# Binding a strand edge on Immunity protein 51

This site on Immunity protein 51, from Actinomycetes, poses a mixed chemical problem. A strand edge offers backbone hydrogen bonds, exposed phenylalanines offer a greasy surface, and aspartates and tyrosines lie close by. An 81-residue minibinder meets them with a strand, a helix and a long loop.

Target sequence: MTQQPPGELDGARVLQFALIGPAQPATGNTFHFGDFPDVVRGLALACYEGGKSVYLFYCDAEWNVLTDTCHSTSQDAIDQARFEFGGLEFQDL

Starting binder sequence: SMEAEIAALIRRVRESGVAEQVLRILRENEGRPFTLVFPRRSPGPARENIENRDSFSFLPEDVEKRRRTVAALEEVIAALQ

Computed backbone of the complex, before any changes:
């Protein structure tokens, strides 16, 4: 797993990120429908130019964006992330 | 609105074919908060529209939203038979 994401994911500028490993157990509070989350290795908070929302990107080991959630603020995105995974440590990019 | 949010969720449930699974989740998790997350439909800013949302949250206090969602899911399931 690359220790940092690129500065841009899916055309959005990355603001913060967190890595998911054995110290970040899934809580079971979120149910994902689609190709699956045992491949999630990183989370990124990102904003699109001109947009008002903060996106929480769920990424694999290569920082490919698998899915996302959309939030009004960075704190709301972080709160959702901590709702899903324990032990998260977000870092500024 | 609640009505628009439920309609959006039902559309995503139909697209993913998971009505029975979602119904089971709602019934089994009445006492705790949870979030449903669907595969991405649209990139970027288009997702700020309720009709393009990929995630839906339920709190224990969302009694009316949960009730109406269960009823709508039951209709989806009935229509498949």
């Amino acid at each position: 797993m690359t220790q940092q994401p690129p500065g841009e994911l899916d055309g959005a500028r990355v603001l913060q990120f967190a890595l998911i490993g054995p110290a970040q157990p899934a809580t079971g509070n979120t149910f994902h429908f689609g190709d699956f989350p045992d491949v999630v290795r990183g989370l990124a908070l990102a904003c699109y130019e001109g947009g008002k929302s903060v996106y929480l990107f769920y990424c694999d080991a290569e920082w490919n964006v698998l899915t996302d959630t959309c939030h009004s603020t960075s704190q709301d995105a972080i709160d959702q992330a901590r709702f899903e995974f324990g032990g998260l440590e977000f870092q500024d990019l | 609105s609640m009505e628009a949010e439920i309609a959006a969720l039902i559309r995503r449930v139909r697209e993913s074919g998971v009505a029975e699974q979602v119904l089971r989740i709602l019934r089994e998790n009445e006492g705790r908060p949870f979030t449903l997350v669907f595969p991405r439909r649209s990139p970027g800013p288009a997702r700020e529209n309720i009709e393009n949302r990929d995630s839906f949250s339920f709190l224990p206090e969302d009694v009316e939203k949960r009730r109406r969602t269960v009823a709508a899911l039951e209709e989806v399931i009935a229509a498949l038979q």

All structures and effects described here come from computation, and none is measured experimentally. Each variant is made from, and compared with, the best design so far, and its replacements carry forward only where stated.

## Around the target's phenylalanines

The first variant changes binder Leu36 to Lys, on the pairing strand, where leucine rests against target Phe31 and Phe33. Predicted affinity falls. Lysine keeps only the Phe33 contact, and its charged tip is probably a poor match for this aromatic patch.

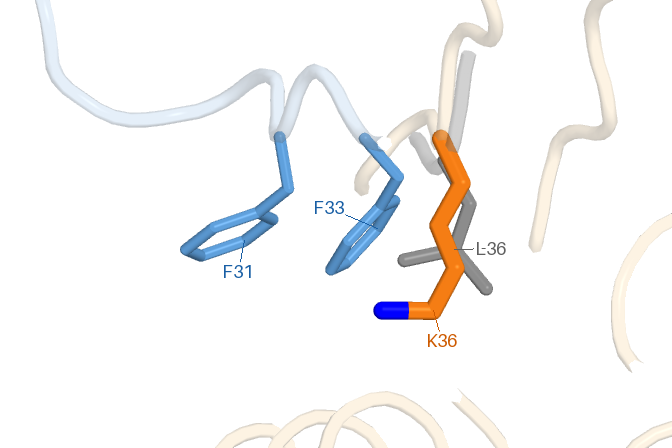
Leu36 to Lys beside target Phe31 and Phe33, with the old side chain gray, the new one orange and target residues blue. Here and below, any dashes link polar atoms that lie close in one sampled model; the text follows the consensus of the predictions, so the two can differ.

Ile25 to Ala and Pro39 to Lys alter a helix residue that covers both target rings and a loop residue against Phe33. Predicted affinity is about unchanged. Ala25 loses contact, while Lys39 forms a backbone hydrogen bond with target Phe33 and reaches Phe36. The binder's Asn29 also meets target Phe31, so gains may offset losses.

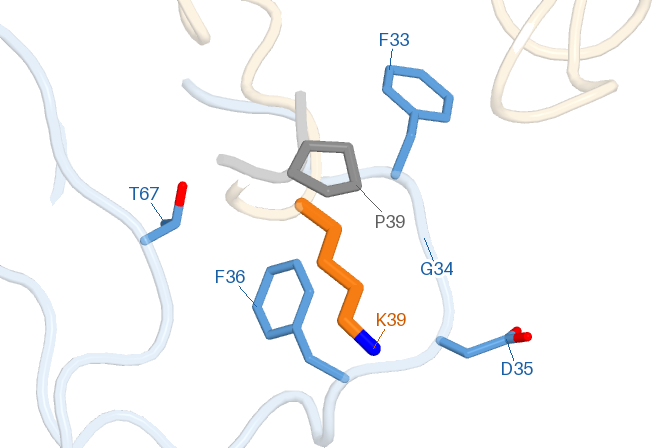
Pro39 to Lys near target Phe33, Phe36 and Thr67.

Arg32 to Asp reverses the charge of a binder loop residue that hydrogen-bonds to target Asn29 and the Gly28 backbone. The replacement is computed to be roughly neutral. Aspartate makes no lasting contact, suggesting that those bonds contribute little.

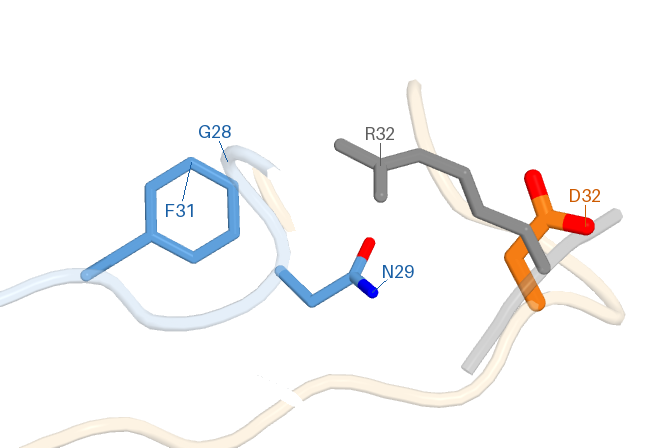
Arg32 to Asp near target Gly28, Asn29 and Phe31.

Val22 to Trp enlarges a helix residue that sits against target Phe33. This is computed to be unfavorable. Tryptophan touches target Phe31 instead, and binder Ile25 and Leu36 lose Phe33, as though the large ring disrupts its neighbors' fit.

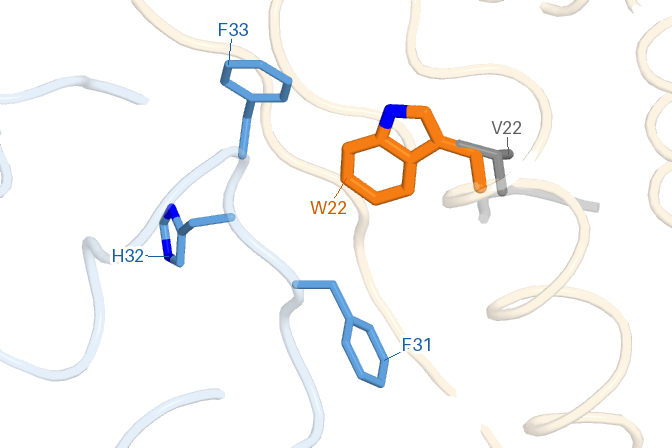
Val22 to Trp beside target Phe31, His32 and Phe33.

Val18 to Met with Val22 to Tyr replaces both helix valines facing target Phe33. Predicted affinity drops. The new side chains still touch that ring, but binder Leu36 and Phe38 no longer do. Crowding at position 22 would fit both aromatic replacements, although Met18 may share responsibility.

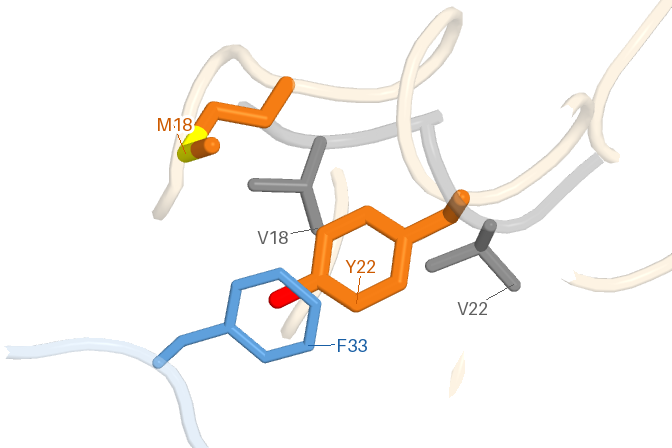
Val18 to Met and Val22 to Tyr around target Phe33.

## The long loop and the pairing strand

In the binder's loop, Gly44 to Phe accompanies Ala46 to Glu. The glycine backbone hydrogen-bonds to target Tyr48 and Tyr55, while the alanine has no regular partner. Predicted affinity rises, and both replacements carry forward. Phe44 lies against target Tyr48 and Gly51, binder Glu48 gains a hydrogen bond to target Tyr55, and Glu46 makes no stable contact. The new packing may help, but neither replacement is tested alone.

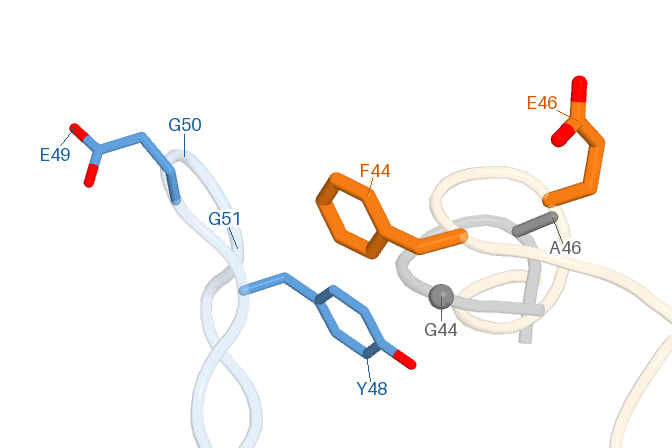
Gly44 to Phe and Ala46 to Glu near target Tyr48 through Gly51.

The next variant combines Ile25 to Glu with Arg40 to Val. The isoleucine touches target Phe31, and the arginine forms salt bridges with target Asp10 and Asp68 while lying along Val65 and Thr67. Predicted affinity falls sharply, and the binder cannot be placed reliably. Lost charge pairing and a carboxylate beside an aromatic ring are both plausible causes.

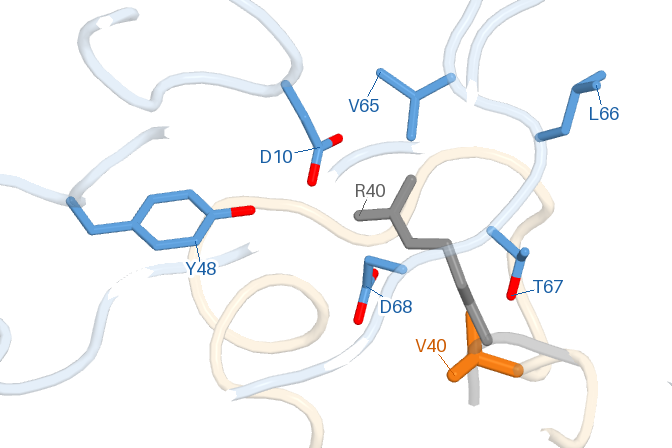
Arg40 to Val, with the variant overlaid on the earlier design's pose, near target Asp10, Val65, Thr67 and Asp68.

Phe34 to Arg and Thr35 to Leu both lie on the pairing strand. The phenylalanine contacts target Phe31; the threonine pairs its backbone with target Asn29 and Phe31, touches Thr30 and hydrogen-bonds to Gln80. The combination is computed to be strongly unfavorable. Backbone pairing survives and Arg34 still meets Phe31, but Leu35 trades target Gln80 for Glu84. The cost may come from losing ring-to-ring packing, the threonine's hydrogen bond, or both.

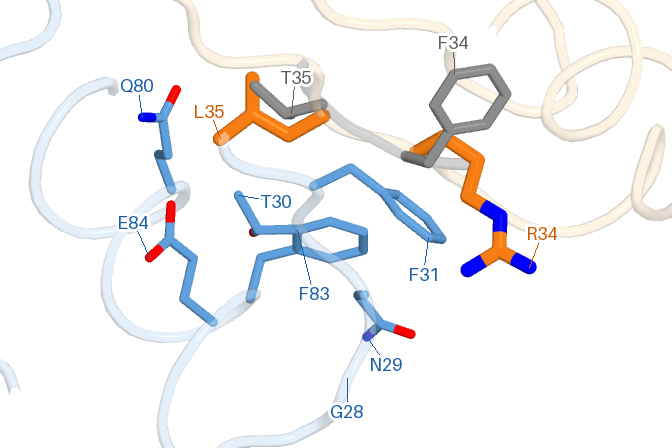
Phe34 to Arg and Thr35 to Leu near target Thr30, Phe31, Gln80 and Glu84.

Phe44 to Gly removes the ring against target Tyr48 and Gly51, while Glu48 to Asp shortens a binder side chain bonded to target Ser53 and Tyr55. Together they lower predicted affinity. Asp48 keeps those bonds and the Gly44 backbone bonds to Tyr48, but binder Arg47 loses a salt bridge to target Asp10. A shift in the loop could be responsible, through either replacement.

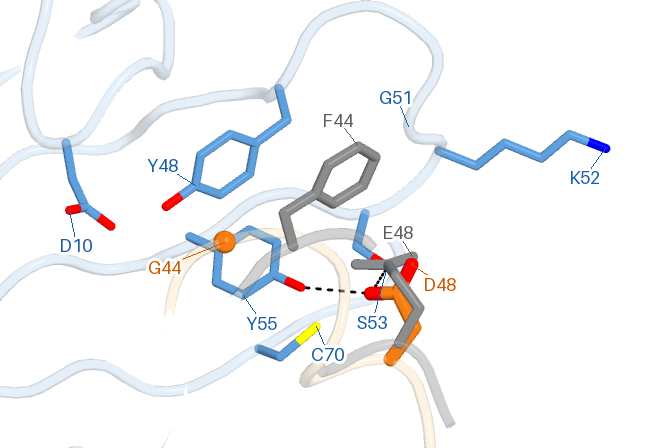
Phe44 to Gly and Glu48 to Asp near target Asp10, Tyr48, Ser53 and Tyr55.

Glu48 to Asn removes the charge from that same partner of target Ser53 and Tyr55. Predicted affinity holds about level. Asparagine only grazes target Ser53 and Cys70, and both the binder's Phe44 packing and its Arg47 bridge to Asp10 disappear. These contacts therefore seem dispensable, which weakens them as explanations for the earlier loop results.

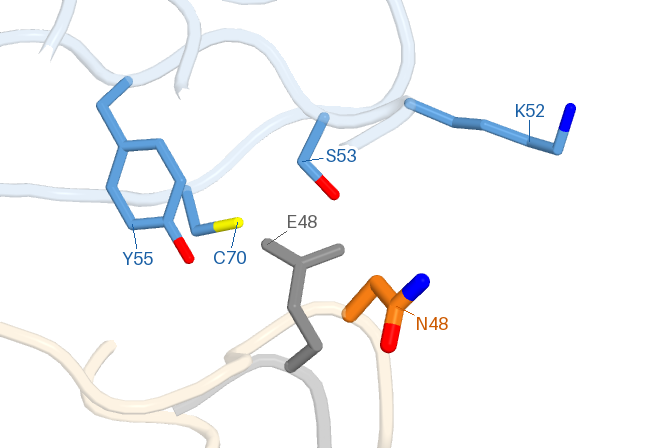
Glu48 to Asn near target Ser53, Tyr55 and Cys70.

Thr35 to Trp, beside target Thr30 and Gln80, is paired with Phe44 to Leu, beside target Tyr48 and Gly51. Predicted affinity falls. Trp35 keeps the threonine's contacts and adds target Phe83, whereas Leu44 merely brushes Asp10 and Tyr55, and binder Ser55 leaves target Thr69. The added aromatic contact apparently fails to compensate, though the two effects cannot be separated.

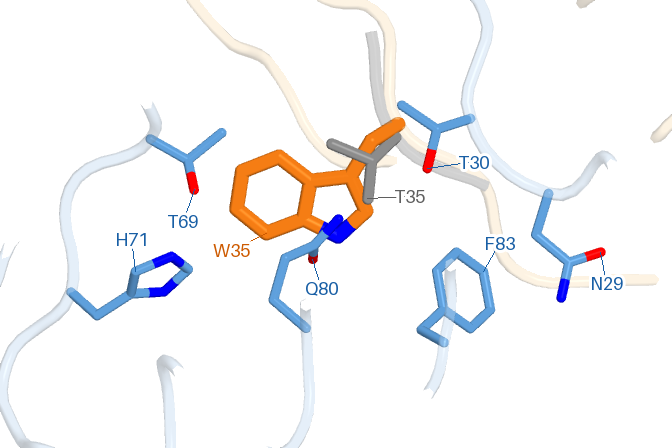
Thr35 to Trp near target Thr30, Thr69, Gln80 and Phe83.

## The acidic patch and the binder's periphery

Asp54 to Asn changes a binder loop residue whose negative charge sits close to target Asp68. Predicted affinity rises sharply, and this becomes the best design so far. Asn54 nestles against Asp68 and hydrogen-bonds to it, although binder Arg40 loses its bridge there and Phe44 leaves target Tyr48. The likely reason is that an amide removes repulsion and supplies a hydrogen-bond donor with almost no change in shape.

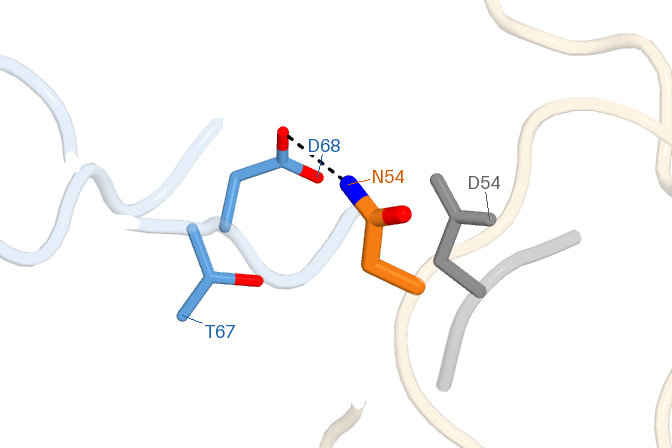
Asp54 to Asn beside target Thr67 and Asp68.

Ser42 to Glu and Pro43 to Lys add charges where the serine has no steady partner and the proline skims target Asp10. There is little change in predicted affinity. The new residues engage no more than the old ones, probably leaving their charges in water.

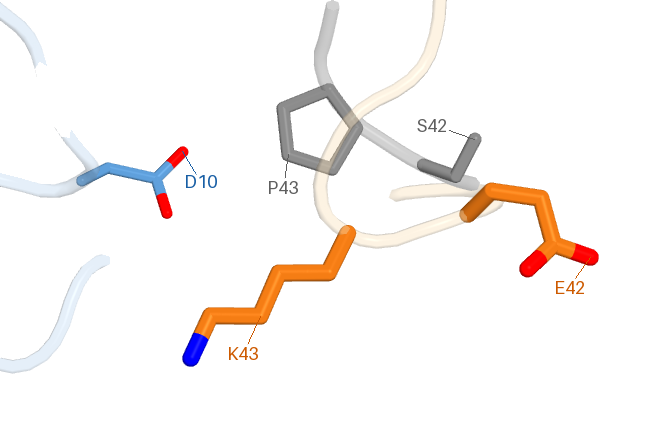
Ser42 to Glu and Pro43 to Lys near target Asp10, with the old binder overlaid on the new pose.

Pro39 to Tyr, against target Phe33, comes with Phe44 to Leu, at a position now without lasting contact. The pair is computed to be unfavorable. Tyr39 makes a backbone hydrogen bond with target Phe33 and spreads over Gly34, Phe36, Pro37 and Leu66, while Leu44 stays unengaged. These contacts do not explain the decline.

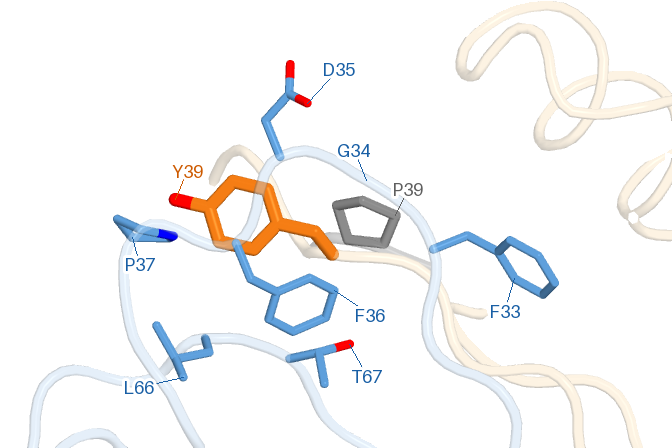
Pro39 to Tyr near target Phe33, Phe36, Pro37 and Leu66.

Leu80 to Gln alters the binder's third helix, away from the target. Predicted affinity stays about the same, and the glutamine makes no contact either. Elsewhere, binder Arg40 regains its bridge to target Asp68 while Asn54 loses its hydrogen bond, hinting that these arrangements are nearly equivalent.

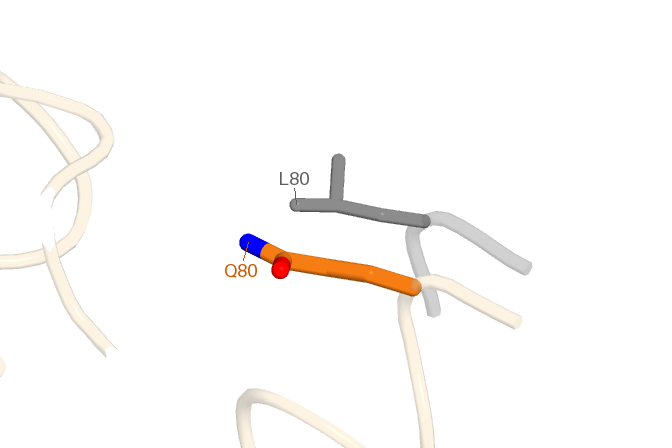
Leu80 to Gln, with no target residue near enough to draw.

Val18 to Ile, against target Phe33, is combined with Asn54 to Tyr, at the residue bonded to target Asp68. A large fall in predicted affinity follows. Ile18 keeps its contact, whereas Tyr54 finds no stable partner. Position 54 is thus the likelier cause, though not isolated, suggesting that fit matters there as well as neutrality.

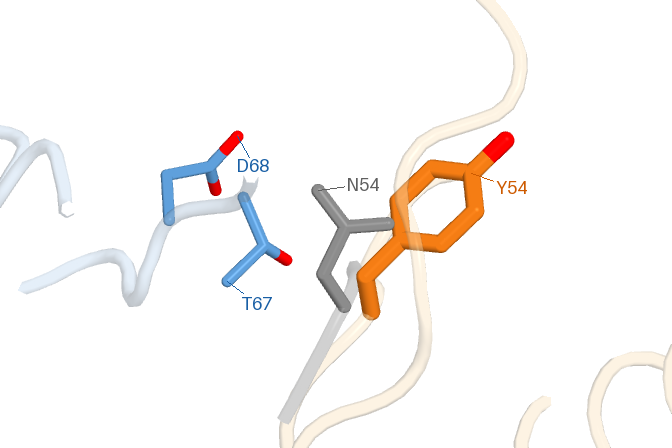
Asn54 to Tyr beside target Thr67 and Asp68.

Phe44 to Gly with Leu80 to Gln replaces two binder residues that lack steady target contacts. Predicted affinity rises, and both are kept. The Gly44 backbone hydrogen-bonds to target Tyr48, binder Pro45 settles against that ring, and Arg40 again bridges to target Asp68. Because the glutamine remains out of contact and is neutral alone, glycine probably drives the gain by letting the loop seat closely. Its earlier, unfavorable pairing with binder Asp48 suggests that this depends on the surrounding residues.

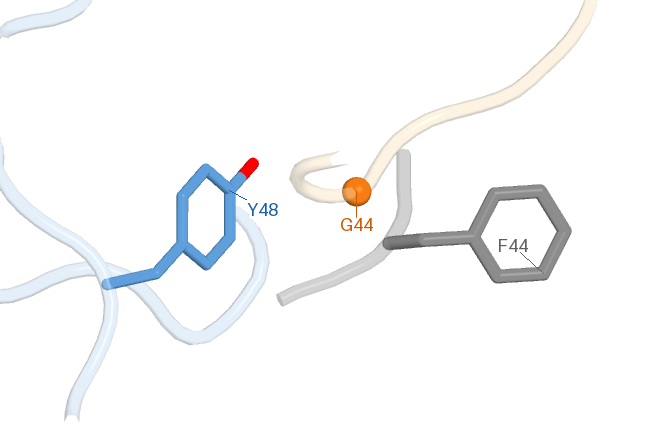
Phe44 to Gly beside target Tyr48.

## The whole interface

This variant is the best overall, with a confidently modelled interface and predicted affinity far above the start. Its net replacements are Ala46 to Glu, Asp54 to Asn and Leu80 to Gln.

Final binder sequence: SMEAEIAALIRRVRESGVAEQVLRILRENEGRPFTLVFPRRSPGPERENIENRNSFSFLPEDVEKRRRTVAALEEVIAAQQ

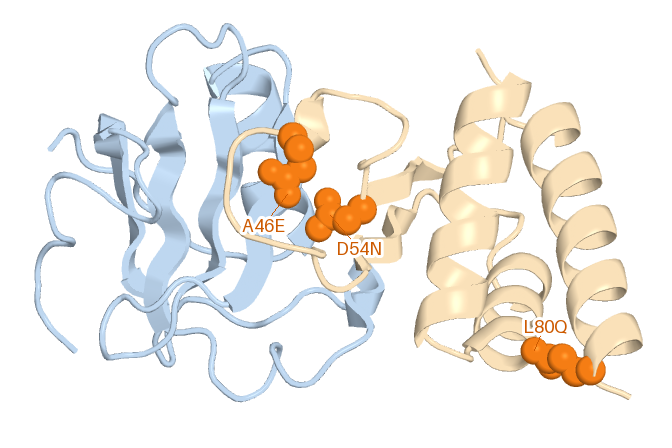
The final complex, with the target pale blue, the binder pale orange and side chains that differ from the start as orange spheres.

The predictions favor a binder strand whose Thr35 and Val37 pair with the backbone of target Asn29, Phe31 and Phe33. Around the target's rings they favor hydrophobic binder residues: compact valines at 18 and 22, phenylalanine at 34 and leucine at 36. Toward the target's aspartates they favor keeping binder Arg40 and, most clearly, a small neutral hydrogen-bond donor at 54. With that asparagine present, binder Gly44 and Pro45 suit target Tyr48.

The predictions argue against lysine at binder position 36, large rings at 22, and an acid, or probably a bulky ring, at 54. Added contacts alone are a poor guide to predicted affinity here, and matching size and charge to the site appears to matter more.